# Fitting a minibinder to a CHCH domain-containing protein

How can one small protein cover a surface where aromatic rings lie among acidic and basic side chains? It has to shield the rings from water while leaving each charge either solvated or paired. That is the problem posed by this target, a CHCH domain-containing protein from Heterotrichida, whose sequence here may represent a single domain.

Target sequence: MSWNFFDSWKSKRSSEKPIKCNEKEMADQESKCKKIYSVWQECVDNCGFNDPVCREKHLDKYYKCVTIQNRMKTYLLDQDLHK

Starting minibinder, 94 residues: SSLEEVVEILREALEFLAKNGKPLELEEMNIAGIVLDDRAVIAVRIDGYIFIGLVERRGDEYYAYILPPPGAPPEKVREAKERMLEALKRLLSQ

Here is the predicted structure of the unmutated complex.
Amino acid sequence: MSWNFFDSWKSKRSSEKPIKCNEKEMADQESKCKKIYSVWQECVDNCGFNDPVCREKHLDKYYKCVTIQNRMKTYLLDQDLHK
Amino acid sequence: SSLEEVVEILREALEFLAKNGKPLELEEMNIAGIVLDDRAVIAVRIDGYIFIGLVERRGDEYYAYILPPPGAPPEKVREAKERMLEALKRLLSQ
């Protein structure tokens, strides 16, 4: 059975909607994502990379956090371009 | 952005490989992962960081897409990429 998530990724690539924020909110989000990543690393240290909780809970939480962080960065960049 | 694209690729790869792949461990390289065919999601520990990425072989060439830890220096990202590619090369050369 073949898998082709790379081709699926190409078809799903689209612009992400910016998330309105200020500099403080951006800094708070960055700190949150750093903490979530550290929790994932600790989970891997204790239970292994292939542990389902580490992967499905902690790594997934990090992915979601980074997505929000990137959308906030997009908003701030767009604000700078329109000044 | 390229980071969001890497996150999406890696998330989808992990979902697929968790169901269909086989575990990979190379203790001498501080590497663990999940492999299927010519592709793998690989984690490598370098100093206090755990780097995660998708690596694949296409023909005679190898590619890696890495999600760096927050604050990881660029030289550590490069080192992680090299080790992930080496791991896949070793696995596929058996």
């Amino acid at each position: 059975m073949s898998w082709n998530f790379f081709d699926s990724w190409k078809s799903k690539r689209s612009s992400e909607k910016p998330i309105k924020c200020n500099e403080k909110e951006m800094a708070d989000q960055e700190s949150k994502c750093k903490k979530i990543y550290s929790v994932w690393q600790e989970c891997v240290d204790n239970c292994g990379f292939n542990d389902p909780v580490c992967r499905e809970k902690h790594l997934d939480k990090y992915y979601k956090c980074v997505t929000i962080q990137n959308r906030m960065k997009t908003y701030l960049l767009d604000q700078d371009l329109h000044k | 952005s390229s980071l969001e694209e890497v996150v999406e690729i890696l998330r989808e790869a992990l979902e697929f490989l968790a169901k269909n792949g086989k575990p990979l461990e190379l203790e001498e390289m501080n590497i663990a992962g999940i492999v299927l065919d010519d592709r793998a999601v690989i984690a490598v520990r370098i100093d206090g960081y755990i780097f995660i990425g998708l690596v694949e072989r296409r023909g005679d060439e190898y590619y890696a897409y890495i999600l760096p830890p927050p604050g990881a220096p660029p030289e550590k990202v490069r080192e992680a990429k090299e080790r992930m590619l080496e791991a896949l090369k070793r696995l596929l050369s058996q």

All structures and binding outcomes here are computational predictions, and none has been measured. Each trial makes one or more mutations in the current lead, the best binder so far, and is judged against it.

## Trial 1: p.Tyr49Lys

Q: What does p.Tyr49Lys do in the binder's fourth strand?

A: It is predicted to improve binding. Tyrosine only grazes target Gln41, while lysine lightly brushes both Gln41 and Tyr37. A flexible, charged side chain may suit this marginal position better than a ring. The variant becomes the current lead.

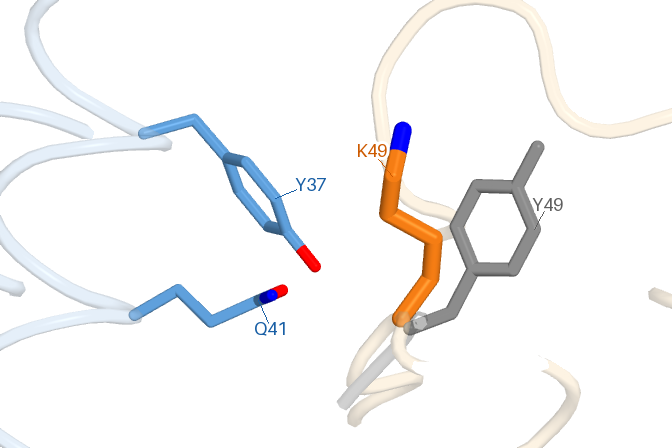
Binder p.Tyr49Lys is shown with the old side chain gray, the new one orange, and target Tyr37 and Gln41 blue. Throughout, dashed lines are the polar contacts of just the one model drawn; some don't hold up in repeat predictions, and the text doesn't count them.

## Trial 2: p.Pro70Glu

Q: How does the loop mutation p.Pro70Glu fare?

A: Predicted binding is much weaker. Proline rests against target Lys34, Tyr37 and Tyr62, whereas the glutamate variant cannot be placed reliably. Any attraction to the lysine apparently fails to replace a rigid, nonpolar ring.

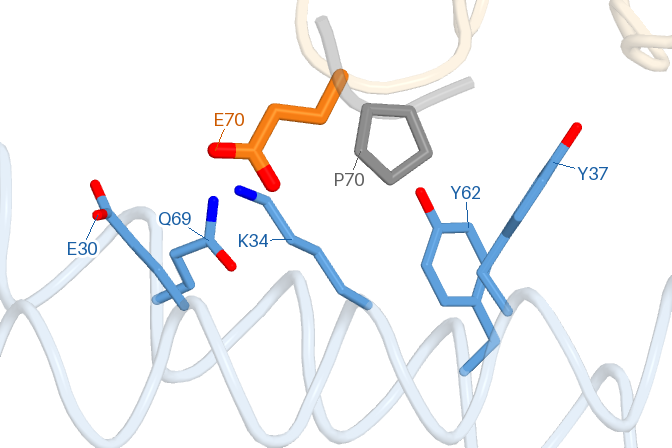
Binder p.Pro70Glu appears with target residues including Lys34, Tyr37 and Tyr62.

## Trial 3: p.Lys49Phe

Q: What follows when p.Lys49Phe puts a ring back in strand 4?

A: The mutation is predicted to be deleterious. Both side chains merely skim target Tyr37 and Gln41, so contacts do not explain the difference. Lysine stays, perhaps outperforming both aromatics because it is more easily hydrated.

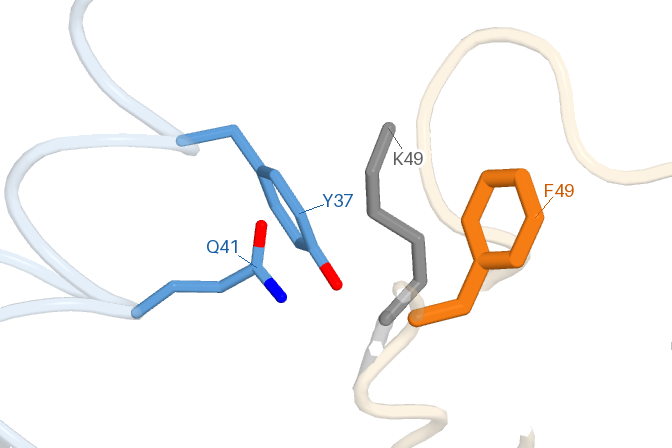
Binder p.Lys49Phe is drawn beside target Tyr37 and Gln41.

## Trial 4: p.Ser2Leu, p.Lys49Tyr and p.Tyr65Leu

Q: What is the joint effect of p.Ser2Leu, p.Lys49Tyr and p.Tyr65Leu?

A: They are predicted to impair binding. At positions that lacked stable contacts, binder Leu2 near the N-terminus meets target Trp9, and binder Leu65 in strand 5 meets target Phe6. Binder Tyr49 grazes only target Gln41. Reversing the first trial may account for the loss, but neither leucine is tested alone.

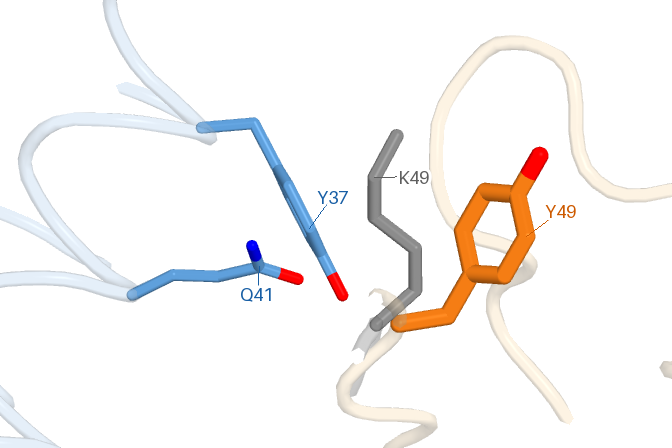
Binder p.Lys49Tyr is shown with target Tyr37 and Gln41.

## Trial 5: p.Pro70Ala

Q: How does the loop respond to the small, nonpolar replacement p.Pro70Ala?

A: It is predicted to weaken binding greatly. Proline's fit against target Lys34, Tyr37 and Tyr62 gives way to an uncertain binding arrangement. Since alanine and glutamate both fare badly, proline's shape or its backbone constraint probably matters.

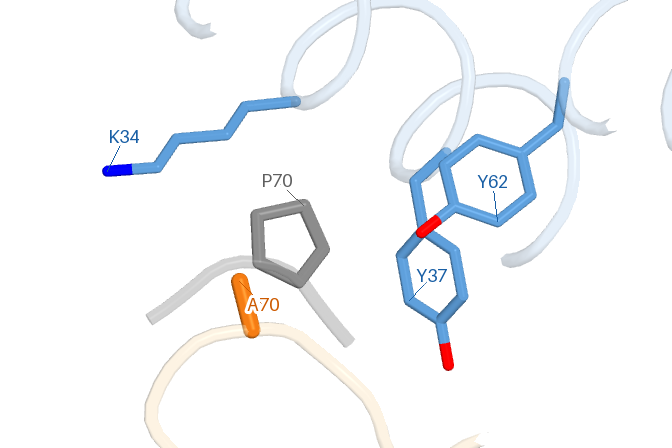
Target Lys34, Tyr37 and Tyr62 accompany binder p.Pro70Ala.

## Trial 6: p.Pro69Leu

Q: What happens with p.Pro69Leu, one position earlier in that loop?

A: Predicted binding is far weaker. Proline lies against target Tyr37, and the leucine variant yields no dependable complex. Leucine is also hydrophobic, so its bulk or the loss of loop stiffness may be responsible.

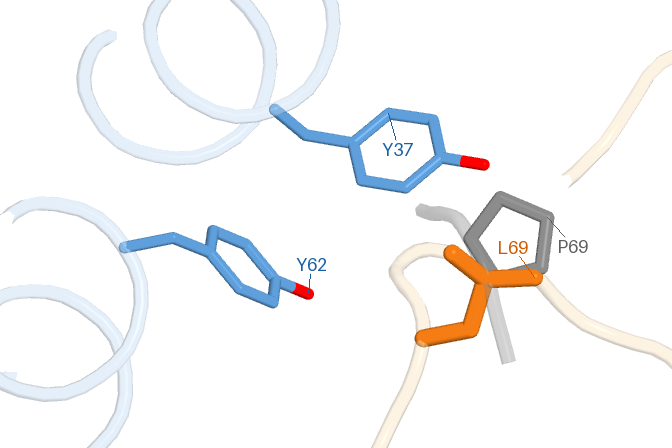
Binder p.Pro69Leu appears with target Tyr37 and Tyr62.

## Trial 7: p.Glu15Arg

Q: What does the charge reversal p.Glu15Arg do in the binder's first helix?

A: It is predicted to strengthen binding. Neither side chain holds a stable target contact. Elsewhere, binder Ser1 gains a backbone hydrogen bond to target Glu16, while binder Glu4 meets target Thr67 and forms a salt bridge with target Arg71. The effect seems indirect, possibly through the helix's charge balance. The mutation is carried forward.

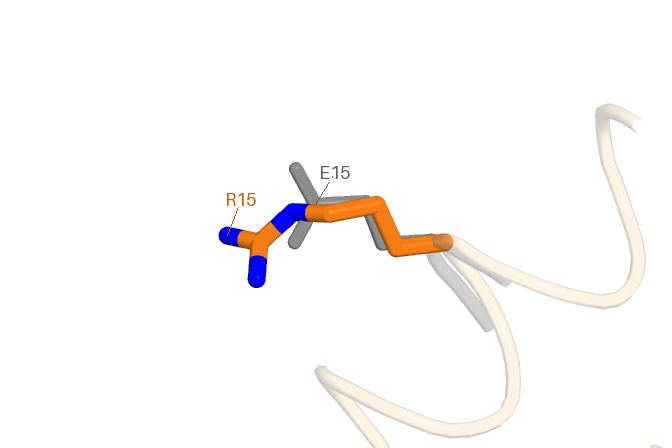
Binder p.Glu15Arg is shown with no target residue near enough to draw.

## Trial 8: p.Ile42Met

Q: How does p.Ile42Met in strand 3 affect the design?

A: It is predicted to impair binding. Neither residue engages the target steadily, but other contacts rearrange. Despite some gains, binder Ser1 loses its bond to target Glu16, and binder Glu8 parts from target Trp9 and Arg13. Replacing a branched, strand-favoring residue may alter the binder's own packing.

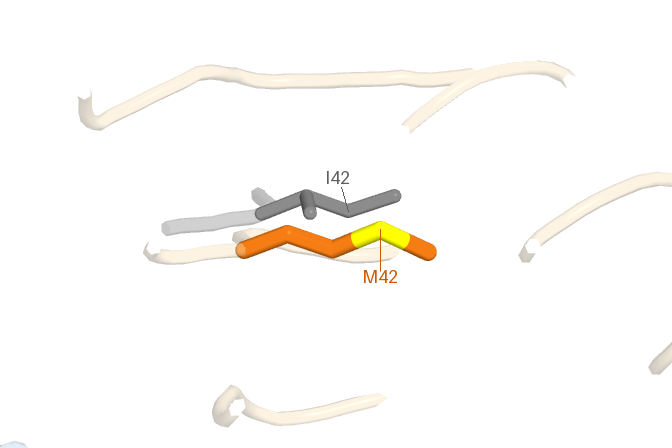
Binder p.Ile42Met appears without target residues, as none lies close enough.

## Trial 9: p.Leu36His

Q: What comes of p.Leu36His in strand 2?

A: The mutation is predicted to be strongly deleterious. Leucine only brushes target Met1 and Trp3, yet the histidine variant has no reliable placement. Such light contacts hardly explain the loss, and the polar ring may instead disturb the binder's hydrophobic packing.

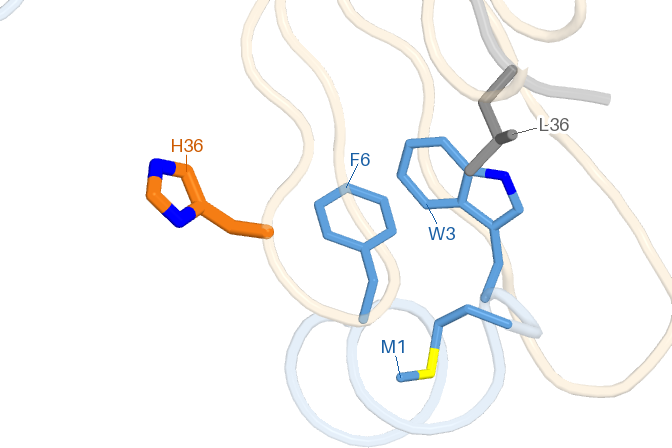
The p.Leu36His variant is overlaid on the earlier pose, with target Met1, Trp3 and Phe6.

## Trial 10: p.Val7Ile, p.Lys49Tyr and p.Leu67Phe

Q: How do p.Val7Ile, p.Lys49Tyr and p.Leu67Phe fare together?

A: Predicted binding is weaker. In helix 1, isoleucine keeps valine's contact with target Tyr63 and adds Val66. In strand 5, phenylalanine keeps leucine's contact with target Tyr63 but loses Tyr62. Binder Tyr49 lacks lysine's light contacts, and the whole binder shifts. Extra bulk may be responsible, though the return to tyrosine could also contribute.

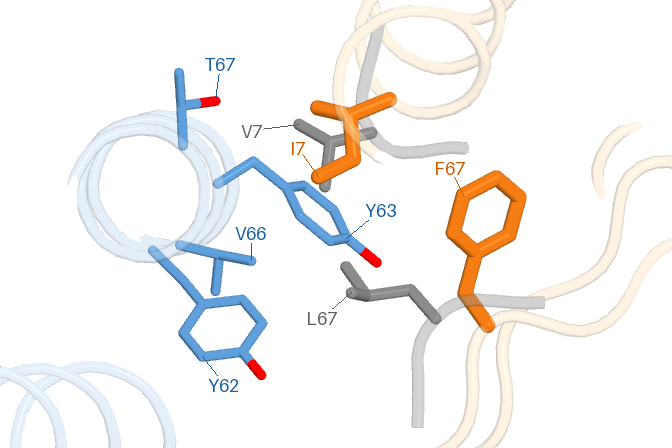
Binder p.Val7Ile and p.Leu67Phe are drawn with target Tyr62, Tyr63, Val66 and Thr67.

## Trial 11: p.Leu17Met, p.Ile50Val and p.Pro69Ala

Q: What results from combining p.Leu17Met, p.Ile50Val and p.Pro69Ala?

A: The set is predicted to weaken binding sharply. Methionine in helix 1 loses leucine's contact with target Trp3. Valine in strand 4 retains isoleucine's packing against target Trp40, Gln41 and Val44 and the backbone hydrogen bond to Tyr37, but loses the one to Gln41. Alanine, like proline, touches target Tyr37, although it may loosen the loop. No single mutation can be blamed.

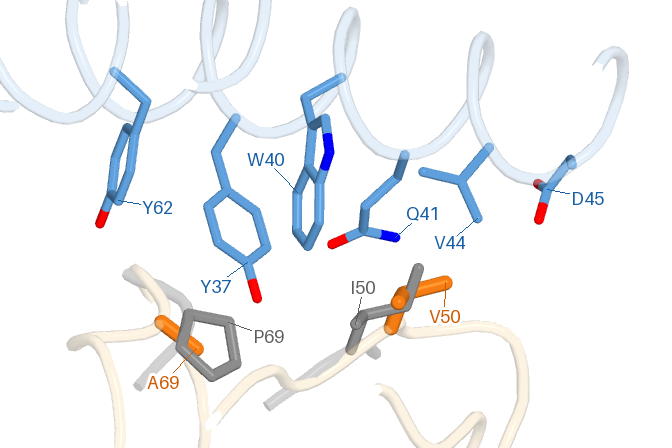
Binder p.Ile50Val and p.Pro69Ala appear with target residues including Tyr37, Trp40, Gln41 and Val44.

## Trial 12: p.Ile9Val, p.Glu12Lys and p.Leu17Phe

Q: What do p.Ile9Val, p.Glu12Lys and p.Leu17Phe do in helix 1?

A: They are predicted to impair binding severely. In the current lead, Ile9 meets target Lys10 and Arg13, Glu12 meets target Phe6 and Trp9, and Leu17 meets target Trp3. None of the replacements keeps a stable contact, and the binder sits differently. Together, these positions probably help locate the target's N-terminal helix.

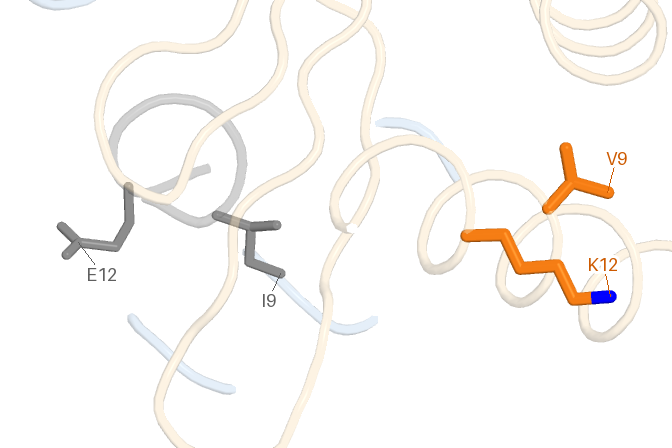
Binder p.Ile9Val and p.Glu12Lys are shown with the old binder overlaid on the new pose and no target residue in range.

## Trial 13: p.Glu8Asp

Q: What is the effect of shortening an acidic side chain in helix 1 with p.Glu8Asp?

A: It is predicted to be roughly neutral. Aspartate preserves the salt bridge to target Arg13 and leans on that residue instead of target Trp9. The retained charge pair may cushion the change, although binder Ser1 and Glu5 lose polar contacts. The current lead keeps glutamate.

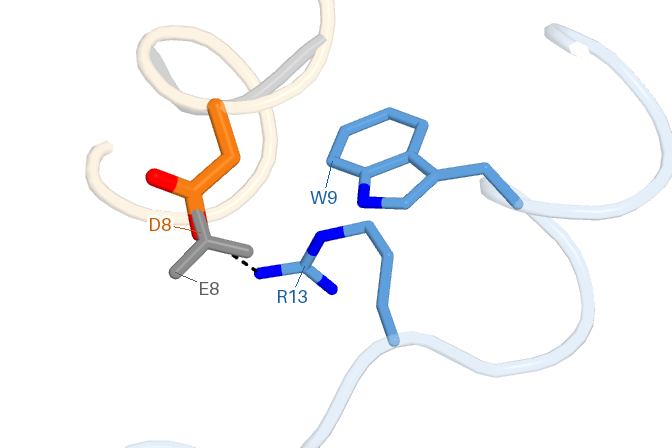
Target Trp9 and Arg13 are drawn with binder p.Glu8Asp.

## Trial 14: p.Glu8Arg, p.Leu14Gln and p.Ile42Met

Q: How does the design respond to p.Glu8Arg, p.Leu14Gln and p.Ile42Met?

A: Predicted binding is stronger. In helix 1, arginine keeps glutamate's contact with target Trp9 but gives up the salt bridge to Arg13. Glutamine trades leucine's packing against target Arg55 for a hydrogen bond to target Tyr63. Binder position 42 still has no steady partner. Elsewhere, binder Gly33 and Val41 engage target Asn50 and Phe49, respectively, while binder Ile50 loses its backbone bond to target Gln41.

Because p.Ile42Met alone is unfavorable, the benefit plausibly comes from one or both helix mutations, but neither is isolated. All three enter the current lead.

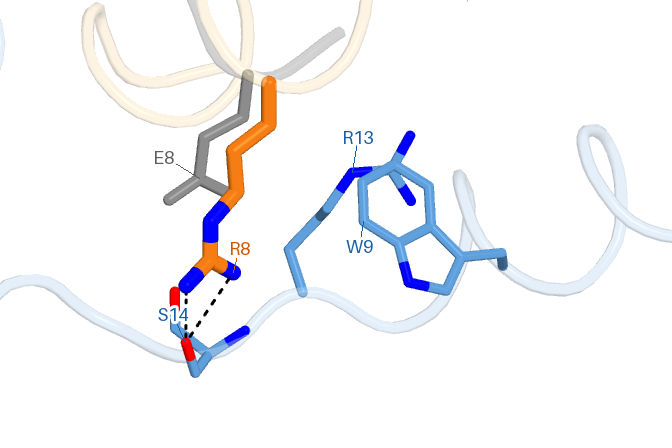
Binder p.Glu8Arg is shown with target Trp9, Arg13 and Ser14.

## Trial 15: p.Ala18Glu, p.Ile34Phe and p.Leu54Tyr

Q: What happens when p.Ala18Glu, p.Ile34Phe and p.Leu54Tyr arrive together?

A: The combination is predicted to be deleterious. In helix 1, glutamate forms a salt bridge with target Arg55, which alanine scarcely reaches. Phenylalanine in strand 2 keeps isoleucine's contact with target Asn50, while tyrosine in strand 4 meets target Phe5 instead of Phe6. Binder Glu12 and Ala13 also lose target Phe6, which may outweigh the new charge pair.

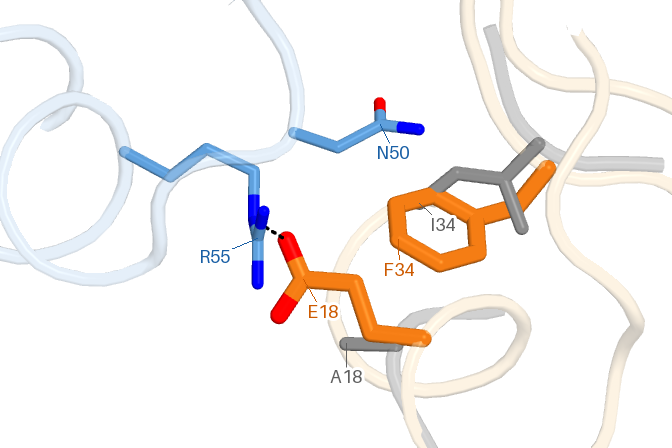
Binder p.Ile34Phe and p.Ala18Glu appear with target Asn50 and Arg55.

## Trial 16: p.Glu12Ile, p.Pro68Ile and p.Pro69Asn

Q: What follows from p.Glu12Ile in helix 1 with p.Pro68Ile and p.Pro69Asn in the loop?

A: Predicted binding is much weaker. Beforehand, binder Glu12 lies against target Phe6 and Trp9, binder Pro68 grazes target Tyr62, and binder Pro69 rests on target Tyr37. Afterward, no trustworthy complex emerges. This fits a need for a stiff loop, though the helix mutation could matter too.

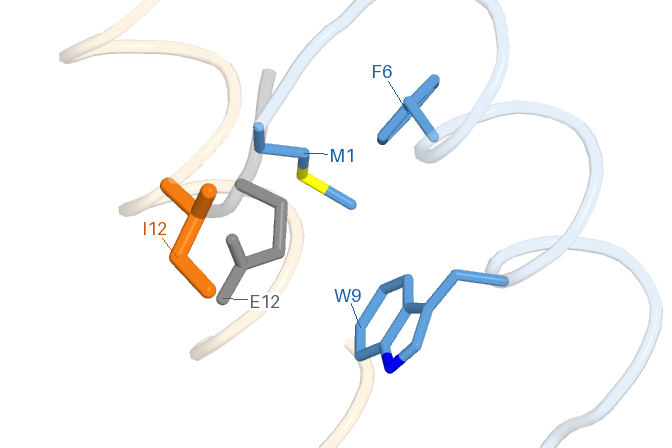
Binder p.Glu12Ile is shown with the variant overlaid on the earlier pose, beside target Met1, Phe6 and Trp9.

## Trial 17: p.Ile34Phe

Q: What does p.Ile34Phe do on its own?

A: It is predicted to weaken binding. The ring keeps isoleucine's contact with target Asn50 and also reaches Arg55, but binder Ile9, Glu12 and Phe16 lose target Lys10, Phe6 and Ser2, respectively. Added bulk on strand 2 may disturb the fit along helix 1.

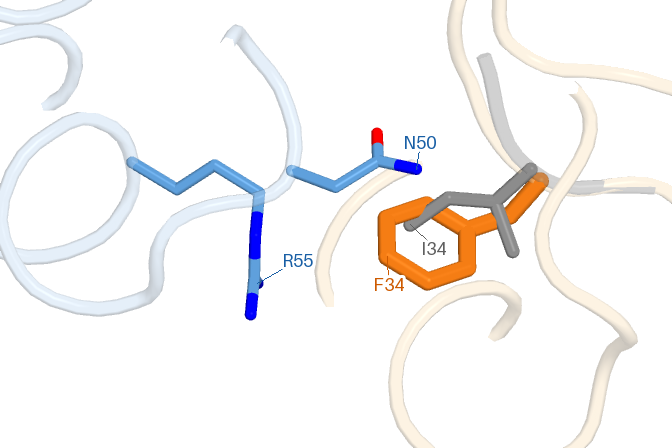
Target Asn50 and Arg55 accompany binder p.Ile34Phe.

## Trial 18: p.Ala18Glu

Q: How does p.Ala18Glu fare alone?

A: It is predicted to impair binding. Alanine's faint contact with target Arg55 again becomes a salt bridge, but binder Ile9, Glu12 and Ile34 lose target Lys10, Phe6 and Asn50, respectively. Pairing charges costs some hydration, and this pair apparently cannot repay the lost packing.

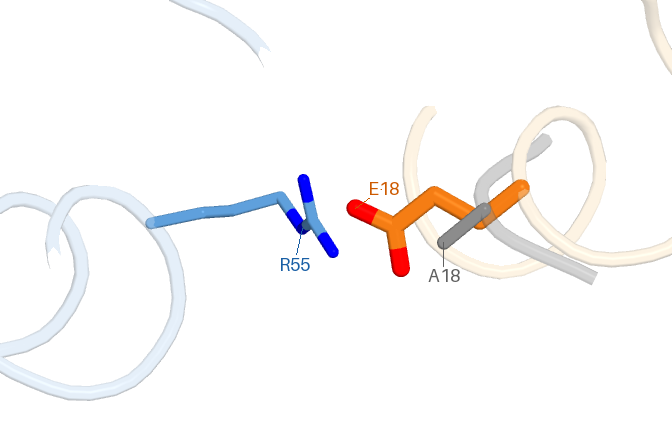
Binder p.Ala18Glu is drawn beside target Arg55.

## Trial 19: p.Arg11Leu

Q: What results when p.Arg11Leu puts a hydrophobic residue in helix 1?

A: The mutation is predicted to be highly deleterious. Arginine lies against target Tyr63 and pairs with target Asp60, despite the nearby positive charge of target Lys64. Leucine keeps only the tyrosine contact, and binder Leu3 and Glu4 lose target Val66 and Thr67. The salt bridge probably helps position the helix and outweighs the repulsion.

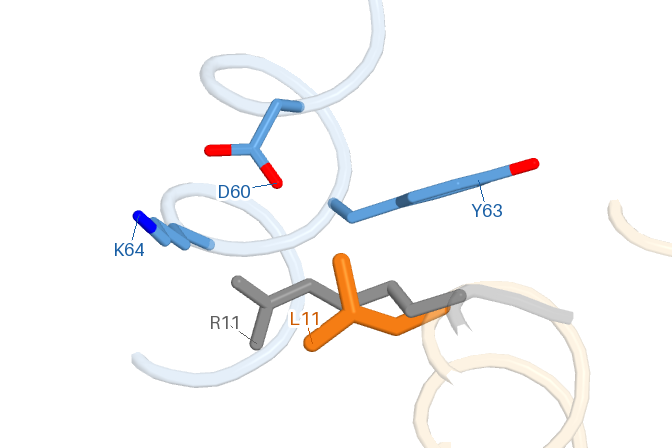
Binder p.Arg11Leu appears with target Asp60, Tyr63 and Lys64.

## The final design

The best design comes from trial 14 and carries p.Glu8Arg, p.Leu14Gln, p.Glu15Arg, p.Ile42Met and p.Tyr49Lys. Its predicted binding is far stronger than that of the starting design, and its interface is modelled with confidence.

Final sequence: SSLEEVVRILREAQRFLAKNGKPLELEEMNIAGIVLDDRAVMAVRIDGKIFIGLVERRGDEYYAYILPPPGAPPEKVREAKERMLEALKRLLSQ

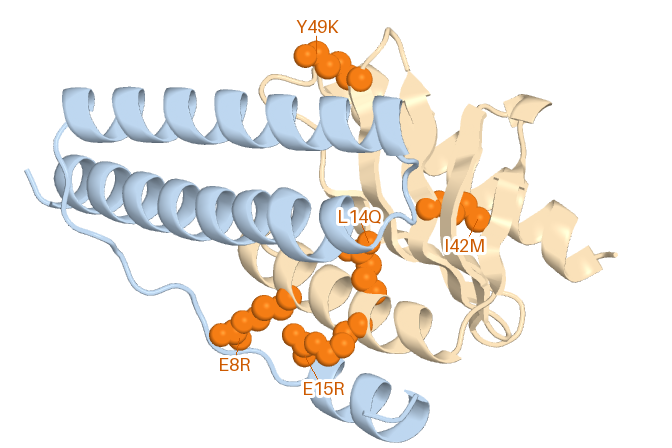
The whole final complex shows the target in pale blue and the binder in pale orange, with side chains that differ from the start as orange spheres.

## What this target wants from a binder

The predictions favor compact, nonpolar partners for the target's rings. Binder Pro69 and Pro70 rest on target Tyr37, with Pro70 also meeting target Lys34 and Tyr62, and every variant replacing either fares far worse. On the strands, binder Ile50 covers target Trp40 and Val44, binder Val41 and Ala43 meet target Phe49, and binder Leu67 spans target Tyr62 and Tyr63. Near target Trp3, binder Leu36 is strongly preferred to histidine.

Along helix 1, the favored chemistry is mixed. Binder Arg11 supplies both a positive charge for target Asp60 and a long side chain for target Tyr63, which also hydrogen-bonds to binder Gln14. Binder Ile9, Glu12 and Leu17 engage the target's N-terminal helix, although their support, like that for Gln14, comes only from combined mutations. At the margins, the predictions prefer lysine to aromatics at binder position 49 and arginine to glutamate at position 15.

The models argue against replacing binder Pro69 or Pro70, removing the charge of Arg11, enlarging Ile34 to phenylalanine or changing Ala18 to glutamate. The last two each add a local contact while predicted binding weakens, so a new interaction has to be weighed against what the rest of the interface gives up.